# Mutating a minibinder against the Pescadillo BRCT domain

The target is the BRCT domain of the Pescadillo homolog from the yeast Debaryomyces hansenii, and the binder is a helical minibinder of 88 residues.

Target sequence: PTSTLLSKFIFYVGREVPLDILEFCILSCGGSIISEIALDELQLNQPEEYKKLDLSNITHQIVDRPTVASKVAGRTYVQPQWVFDCLNKSELLPVSQYAP

Starting binder sequence: SRPRREVIARLRAAGREDFVFLLNLAFEAAEAAPAFSKEDRRKVKRAARKVFNLMLDAIAEAEGGGMDGSARRKYTRMFDKEVLSHLN

Structure prediction before any mutation:
Amino acid sequence: PTSTLLSKFIFYVGREVPLDILEFCILSCGGSIISEIALDELQLNQPEEYKKLDLSNITHQIVDRPTVASKVAGRTYVQPQWVFDCLNKSELLPVSQYAP
Amino acid sequence: SRPRREVIARLRAAGREDFVFLLNLAFEAAEAAPAFSKEDRRKVKRAARKVFNLMLDAIAEAEGGGMDGSARRKYTRMFDKEVLSHLN
Repeated sequence: PTSTLLSKFIFYVGREVPLDILEFCILSCGGSIISEIALDELQLNQPEEYKKLDLSNITHQIVDRPTVASKVAGRTYVQPQWVFDCLNKSELLPVSQYAP
Repeated sequence: SRPRREVIARLRAAGREDFVFLLNLAFEAAEAAPAFSKEDRRKVKRAARKVFNLMLDAIAEAEGGGMDGSARRKYTRMFDKEVLSHLN
């Protein structure tokens, strides 16, 4: 069902990506989301809590730019459109056509 | 409901089929709410409220004169009742 389509995934969303719509889509389908902007705010406002974060469980990084300088092993890098298309079809599409 | 249909019609007139899809997704999330944990319902509720306000803003912009405050309150009450209340 659509409500659990993304339940196994934890998305890290870059600063360049408009967050509001993507966040709603991911959460409505059971996924988890971490925004780079929210991490910047946490680092500024609560640096001790920031130091405790474990980001090793991120499965996907959403990027909306042509290159990614320093990819993290274990993360699948996709454009935001992958999420929207998966929702429209209610299925997980291959990521190969959505790489940056 | 009639306010729901009005929002859909105005989003379509604004050329925003993308927002029509998202509005329908919000109603689906409300129907699926019993399957969410309490924390997940809270997160979805917050996100849905933000996106709904973006939908109303898009209508107001496309129509050129802003949205009448009475209409905006009517649509907000509809969304609160028909979607957000199920995500408490």

The site on the target is mostly helical, taking in D20, I21, E23, F24, C25, L27, S28, C29, L87 and N88, with T2, S3, G30 and G31 in loops. Every structure and binding outcome here is a computational prediction, with nothing measured in the lab.

Each variant is made from the best design so far, called the incumbent. Mutations are always in the binder, and target residues are marked as such.

1. Does mutating L to N at position 25 and V to F at position 51 weaken binding? Result: Yes, predicted binding is far weaker, and the starting design remains the incumbent. Binder L25 in helix 2 lies against target F24, C25 and S28, while binder V51 in helix 3 also meets target F24. The variant cannot be placed reliably on the target. A short polar asparagine may give up packing, or a bulky phenylalanine may crowd the interface, but the two effects cannot be separated.

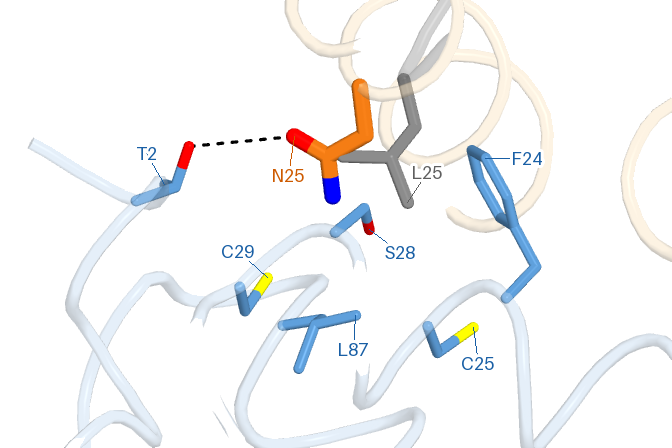
L to N at position 25, with the old side chain gray, the new one orange, and target T2, F24, C25, S28, C29 and L87 blue. Each close-up shows one of several predicted models, with close polar atoms joined by dashes; a bond that most other predictions lack is treated as absent in the text.

2. Is F to N at position 19 affinity-enhancing, affinity-reducing or neutral? Result: Neutral in the prediction, so the incumbent stays. Binder F19 in helix 2 rests against target I21, whereas asparagine makes no lasting contact. This hydrophobic contact appears dispensable.

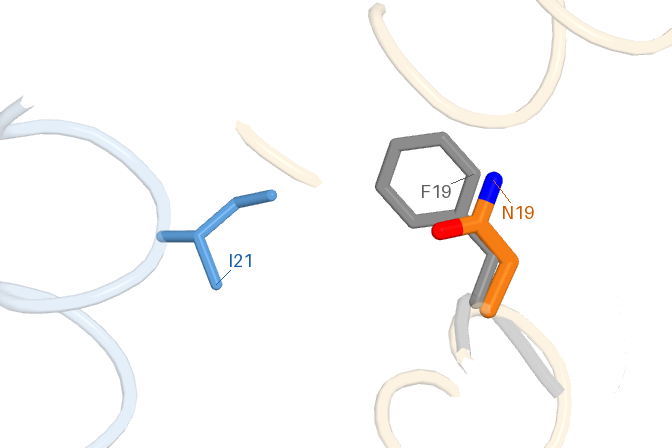
F to N at position 19, shown with target I21.

3. True or false: L to V at position 54 makes a weaker binder? Result: False; computed binding barely shifts, and the mutation is not kept. The shorter valine in helix 3 loses leucine's contact with target D20, while binder V51 picks up target I21. A hydrocarbon beside a charged aspartate probably contributes little to begin with.

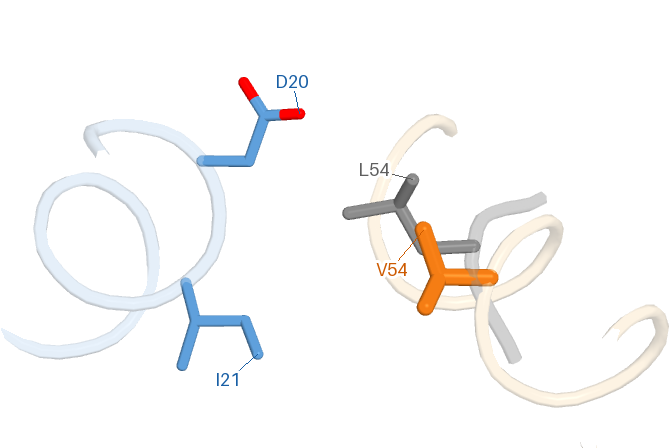
L to V at position 54, shown with target D20 and I21.

4. Does mutating L to V at position 22 and V to W at position 44 weaken binding? Result: Yes, it is predicted to be weaker, and the incumbent holds. In helix 2, position 22 keeps target F24 but loses target I21. In helix 3, position 44 extends from target L27 alone to F24 and S28 too, hydrogen bonding to that serine. Binder V51 shifts off target F24 toward D20 and I21. The large indole may disturb neighboring packing, or shortening the leucine may be the cost.

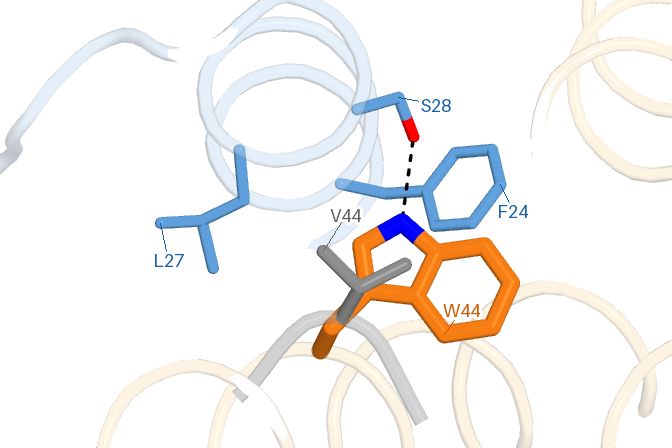
V to W at position 44, shown with target F24, L27 and S28.

5. Is V to L at position 44, together with L to M at position 56, enhancing, reducing or neutral? Result: Affinity-enhancing in the model, and both mutations enter the new incumbent. Where valine reaches only target L27, leucine also reaches target F24 and S28, and binder V51 gains target I21. Position 56 has no stable target contact before or after, so position 44 is the likelier cause, though it is not tested alone. Tryptophan reaches the same residues in variant 4, suggesting that fit may matter beyond reach.

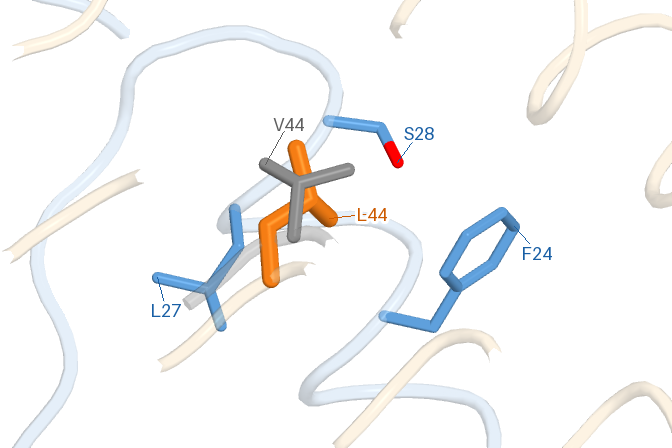
V to L at position 44, shown with target F24, L27 and S28.

6. True or false: D to H at position 40 weakens binding? Result: False, predicted binding becomes far stronger, and this variant is the new incumbent. The aspartate in helix 3 has no consistent hold on the target. Histidine hydrogen bonds to the backbone of target L27 and nestles against target L27 and G30. Binder A29 also gains target S28, and binder K43 gains target L27. Glycine leaves the nearby backbone accessible, which plausibly suits a flat ring that can both pack and hydrogen bond.

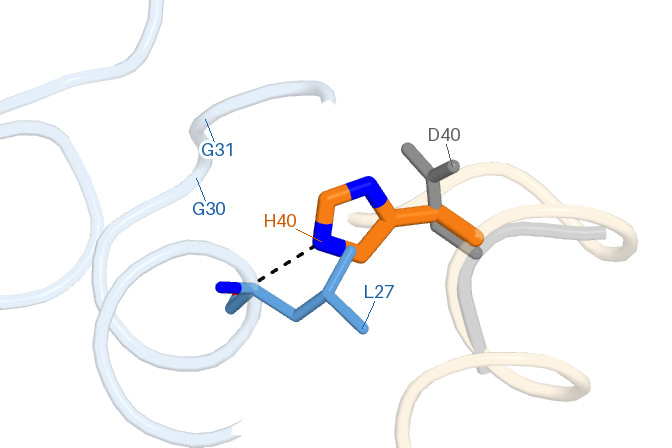
D to H at position 40, shown with target L27, G30 and G31.

7. Does mutating F to H at position 21 and L to Q at position 25 weaken binding? Result: No, modelled binding is about unchanged, and neither is kept. In helix 2, position 21 trades packing against target L87 for packing and a hydrogen bond with target N88. Glutamine at 25 keeps target F24 and S28, swaps target C25 for L87, and hydrogen bonds to target T2 and S28. Binder L22 loses target I21. The polar bonds may simply offset the lost hydrophobic packing.

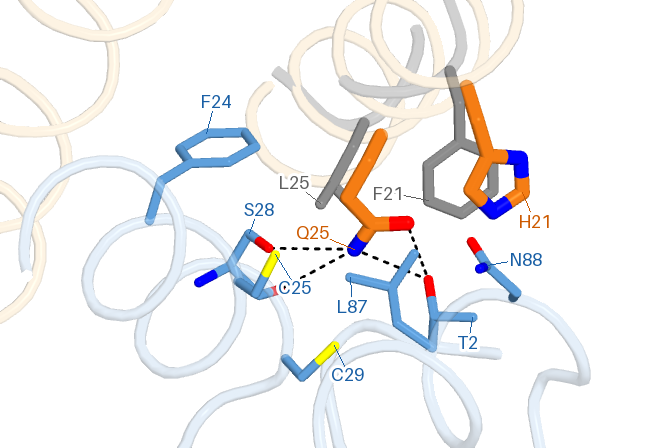
L to Q at position 25 and F to H at position 21, shown with target T2, F24, C25, S28, C29, L87 and N88.

8. How should F to M at position 36, with A to P at position 71, be classified? Result: Neutral for predicted affinity, leaving the incumbent in place. Binder F36, in a loop, only grazes target S3, L27, S28 and G30, and methionine makes no persistent contact. Position 71 in helix 4 stays off the interface either way, so there seems little to lose.

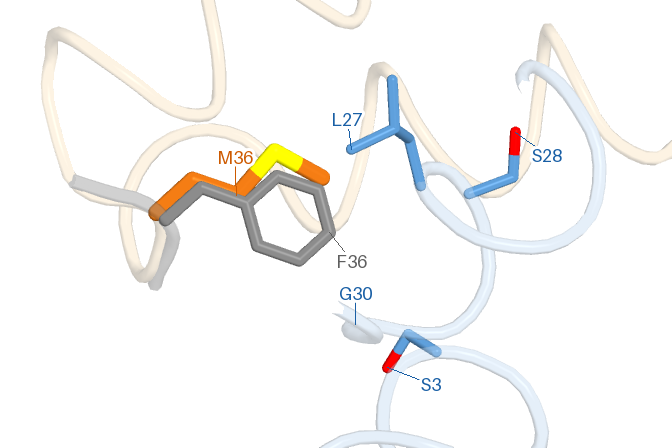
F to M at position 36, shown with target S3, L27, S28 and G30.

9. True or false: A to E at position 32, with R to K at position 77, weakens binding? Result: False; expected binding hardly moves, and the incumbent stays. Alanine in helix 2 just brushes target S3, while glutamate packs and hydrogen bonds there, and binder F36 settles against the same serine. Position 77 in helix 4 engages the target in neither form. The new bond may only repay the cost of taking polar groups out of water.

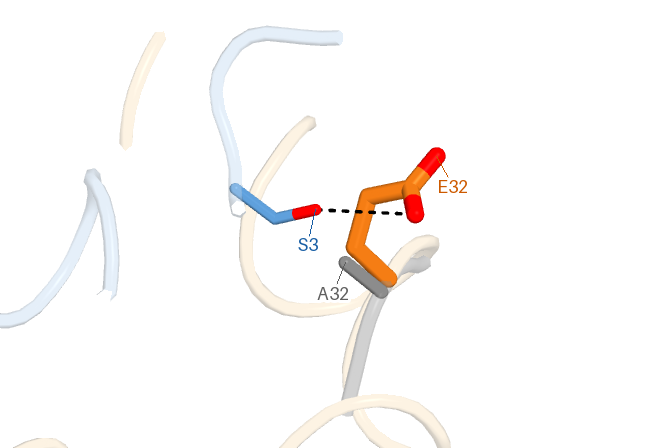
A to E at position 32, shown with target S3.

10. Does mutating A to V at position 26 and A to H at position 47 weaken binding? Result: Yes, computed binding is far weaker, and both are discarded. Position 26 in helix 2 still meets target F24. In helix 3, alanine at 47 touches target E23 and F24, whereas histidine hydrogen bonds to target E23 and lies against E23 and L27. Binder L25 also loses target F24, gaining target C29. Larger side chains probably spoil the close fit around target F24, though neither mutation is isolated.

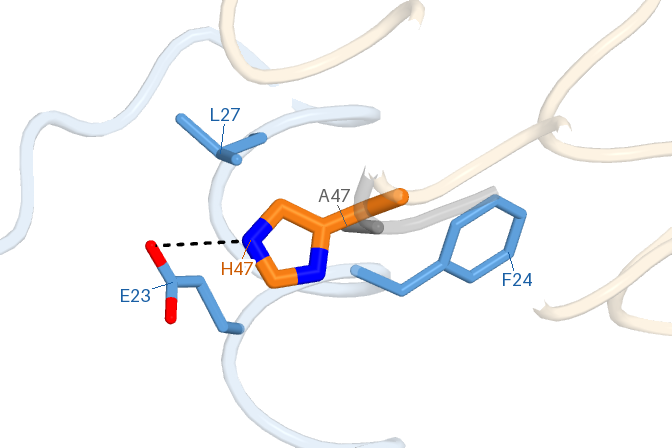
A to H at position 47, shown with target E23, F24 and L27.

11. Is F to Y at position 36, with H to W at position 40, enhancing, reducing or neutral? Result: Strongly affinity-reducing in the prediction, so the incumbent stands. Tyrosine adds a hydrogen bond to the backbone of target S28. Tryptophan retains histidine's backbone bond and packing partners and adds target G31. However, binder A29 loses target S28 and binder K43 loses target L27, both contacts that arrive with histidine. Extra bulk at either position may prop the helices away from the target.

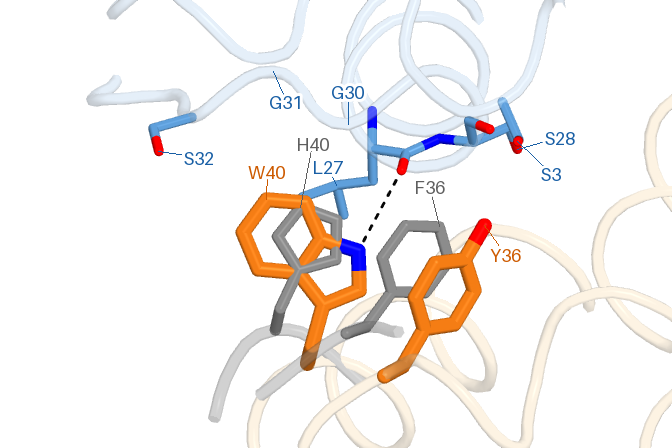
H to W at position 40 and F to Y at position 36, shown with target S3, L27, S28, G30, G31 and S32.

12. True or false: L to K at position 54 makes a weaker binder? Result: False; predicted binding is much the same, and leucine stays. The incumbent's leucine only skims target D20 and I21, while lysine packs against target D20 and forms a salt bridge with it. Salt bridges exposed to water often yield little net gain, which may be the case here.

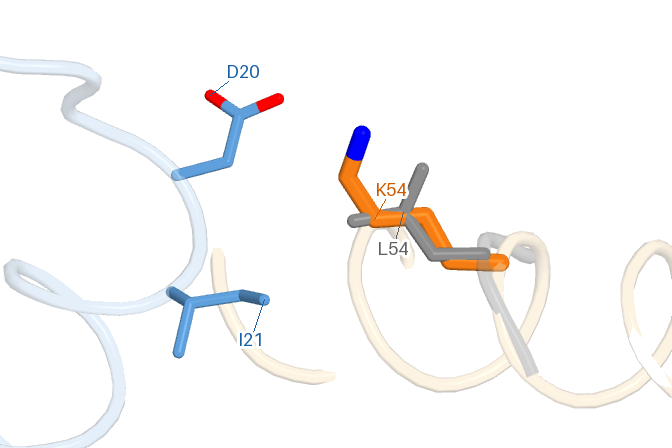
L to K at position 54, shown with target D20 and I21.

13. Does F to L at position 19 weaken binding? Result: No, it is essentially unchanged in the model, and the incumbent remains. Phenylalanine's faint contact with target I21 disappears, and binder V51 loses that residue too. Together with variant 2, this suggests that position 19 carries little of the interface.

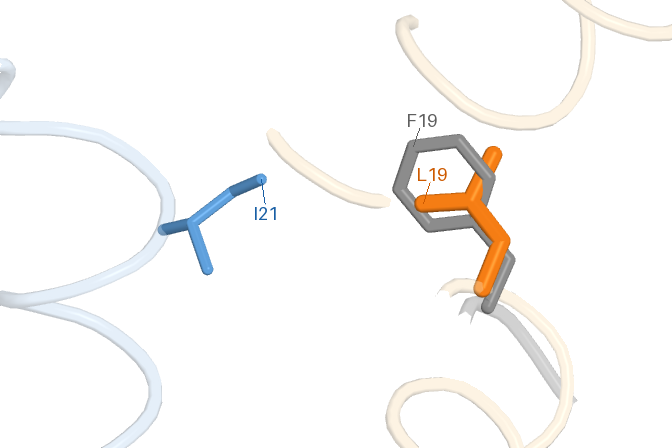
F to L at position 19, shown with target I21.

14. Is F to H at position 36 enhancing, reducing or neutral? Result: Neutral for computed affinity, and it is not carried forward. Like phenylalanine, histidine makes only glancing contact with target S3, L27 and G30, and it no longer reaches target S28. As with methionine, exchanging such light contacts seems to matter little.

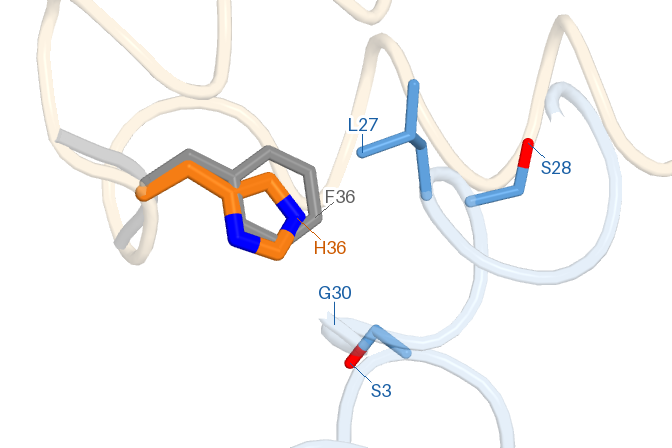
F to H at position 36, shown with target S3, L27, S28 and G30.

15. True or false: L to F at position 54 weakens binding? Result: False; modelled binding barely changes, so the incumbent holds. Phenylalanine leans on target D20 more firmly than leucine does. Binder K50 gains a salt bridge to that aspartate, while binder A47 loses target E23. With small, charged and aromatic replacements all neutral, position 54 looks permissive.

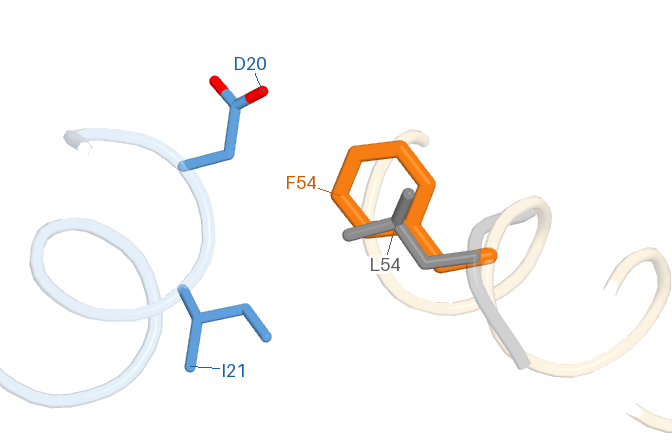
L to F at position 54, shown with target D20 and I21.

16. Does mutating P to E at position 3 and L to R at position 25 weaken binding? Result: No, predicted binding stays about level, and neither is kept. Position 3 in helix 1 has no regular target contact in either form. Arginine keeps target F24 and S28, exchanges target C25 for T2, and hydrogen bonds to target S3. Binder F21 gains target N88, and binder F36 gains target S3. Like glutamine, arginine may substitute for leucine by packing with its carbon stem while its tip finds polar partners.

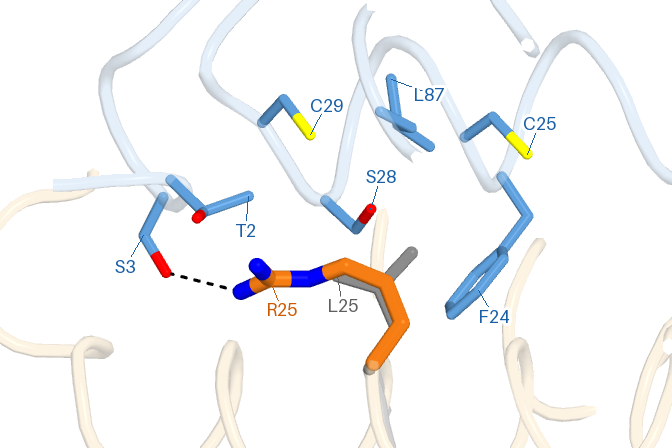
L to R at position 25, shown with target T2, S3, F24, C25, S28, C29 and L87.

The best design overall is variant 6, carrying D to H at position 40, V to L at position 44 and L to M at position 56. It is predicted to bind far better than the start, with a confidently modelled interface.

Final binder sequence: SRPRREVIARLRAAGREDFVFLLNLAFEAAEAAPAFSKEHRRKLKRAARKVFNLMMDAIAEAEGGGMDGSARRKYTRMFDKEVLSHLN

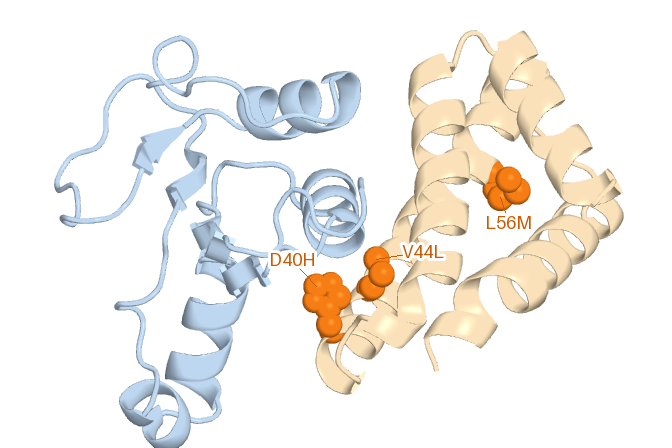
The whole final complex, with the target pale blue, the binder pale orange, and side chains that differ from the start as orange spheres.

The predictions favor a binder whose helices 2 and 3 form a close hydrophobic cradle for target F24, using leucines at 22, 25 and 44, alanines at 26, 47 and 48, and valine at 51. Beside it they favor histidine at 40, the only mutation shown to help on its own, bonding to the backbone of target L27. Binder F21, A29 and K43 complete the interface against target L87, S28 and L27, respectively.

Binder positions 19 and 54 accept every replacement tried, and position 25 accepts long polar side chains in the pairs tested. The predictions disfavor the pairs that add bulk at 26 and 47 or at 36 and 40, and those that put a large aromatic at 44 or 51 while replacing leucine at 22 with valine or at 25 with asparagine, though blame within each pair is unresolved. Extra hydrogen bonds and salt bridges around target S3 and D20 bring no clear predicted gain, so the fit around target F24 and L27 comes first.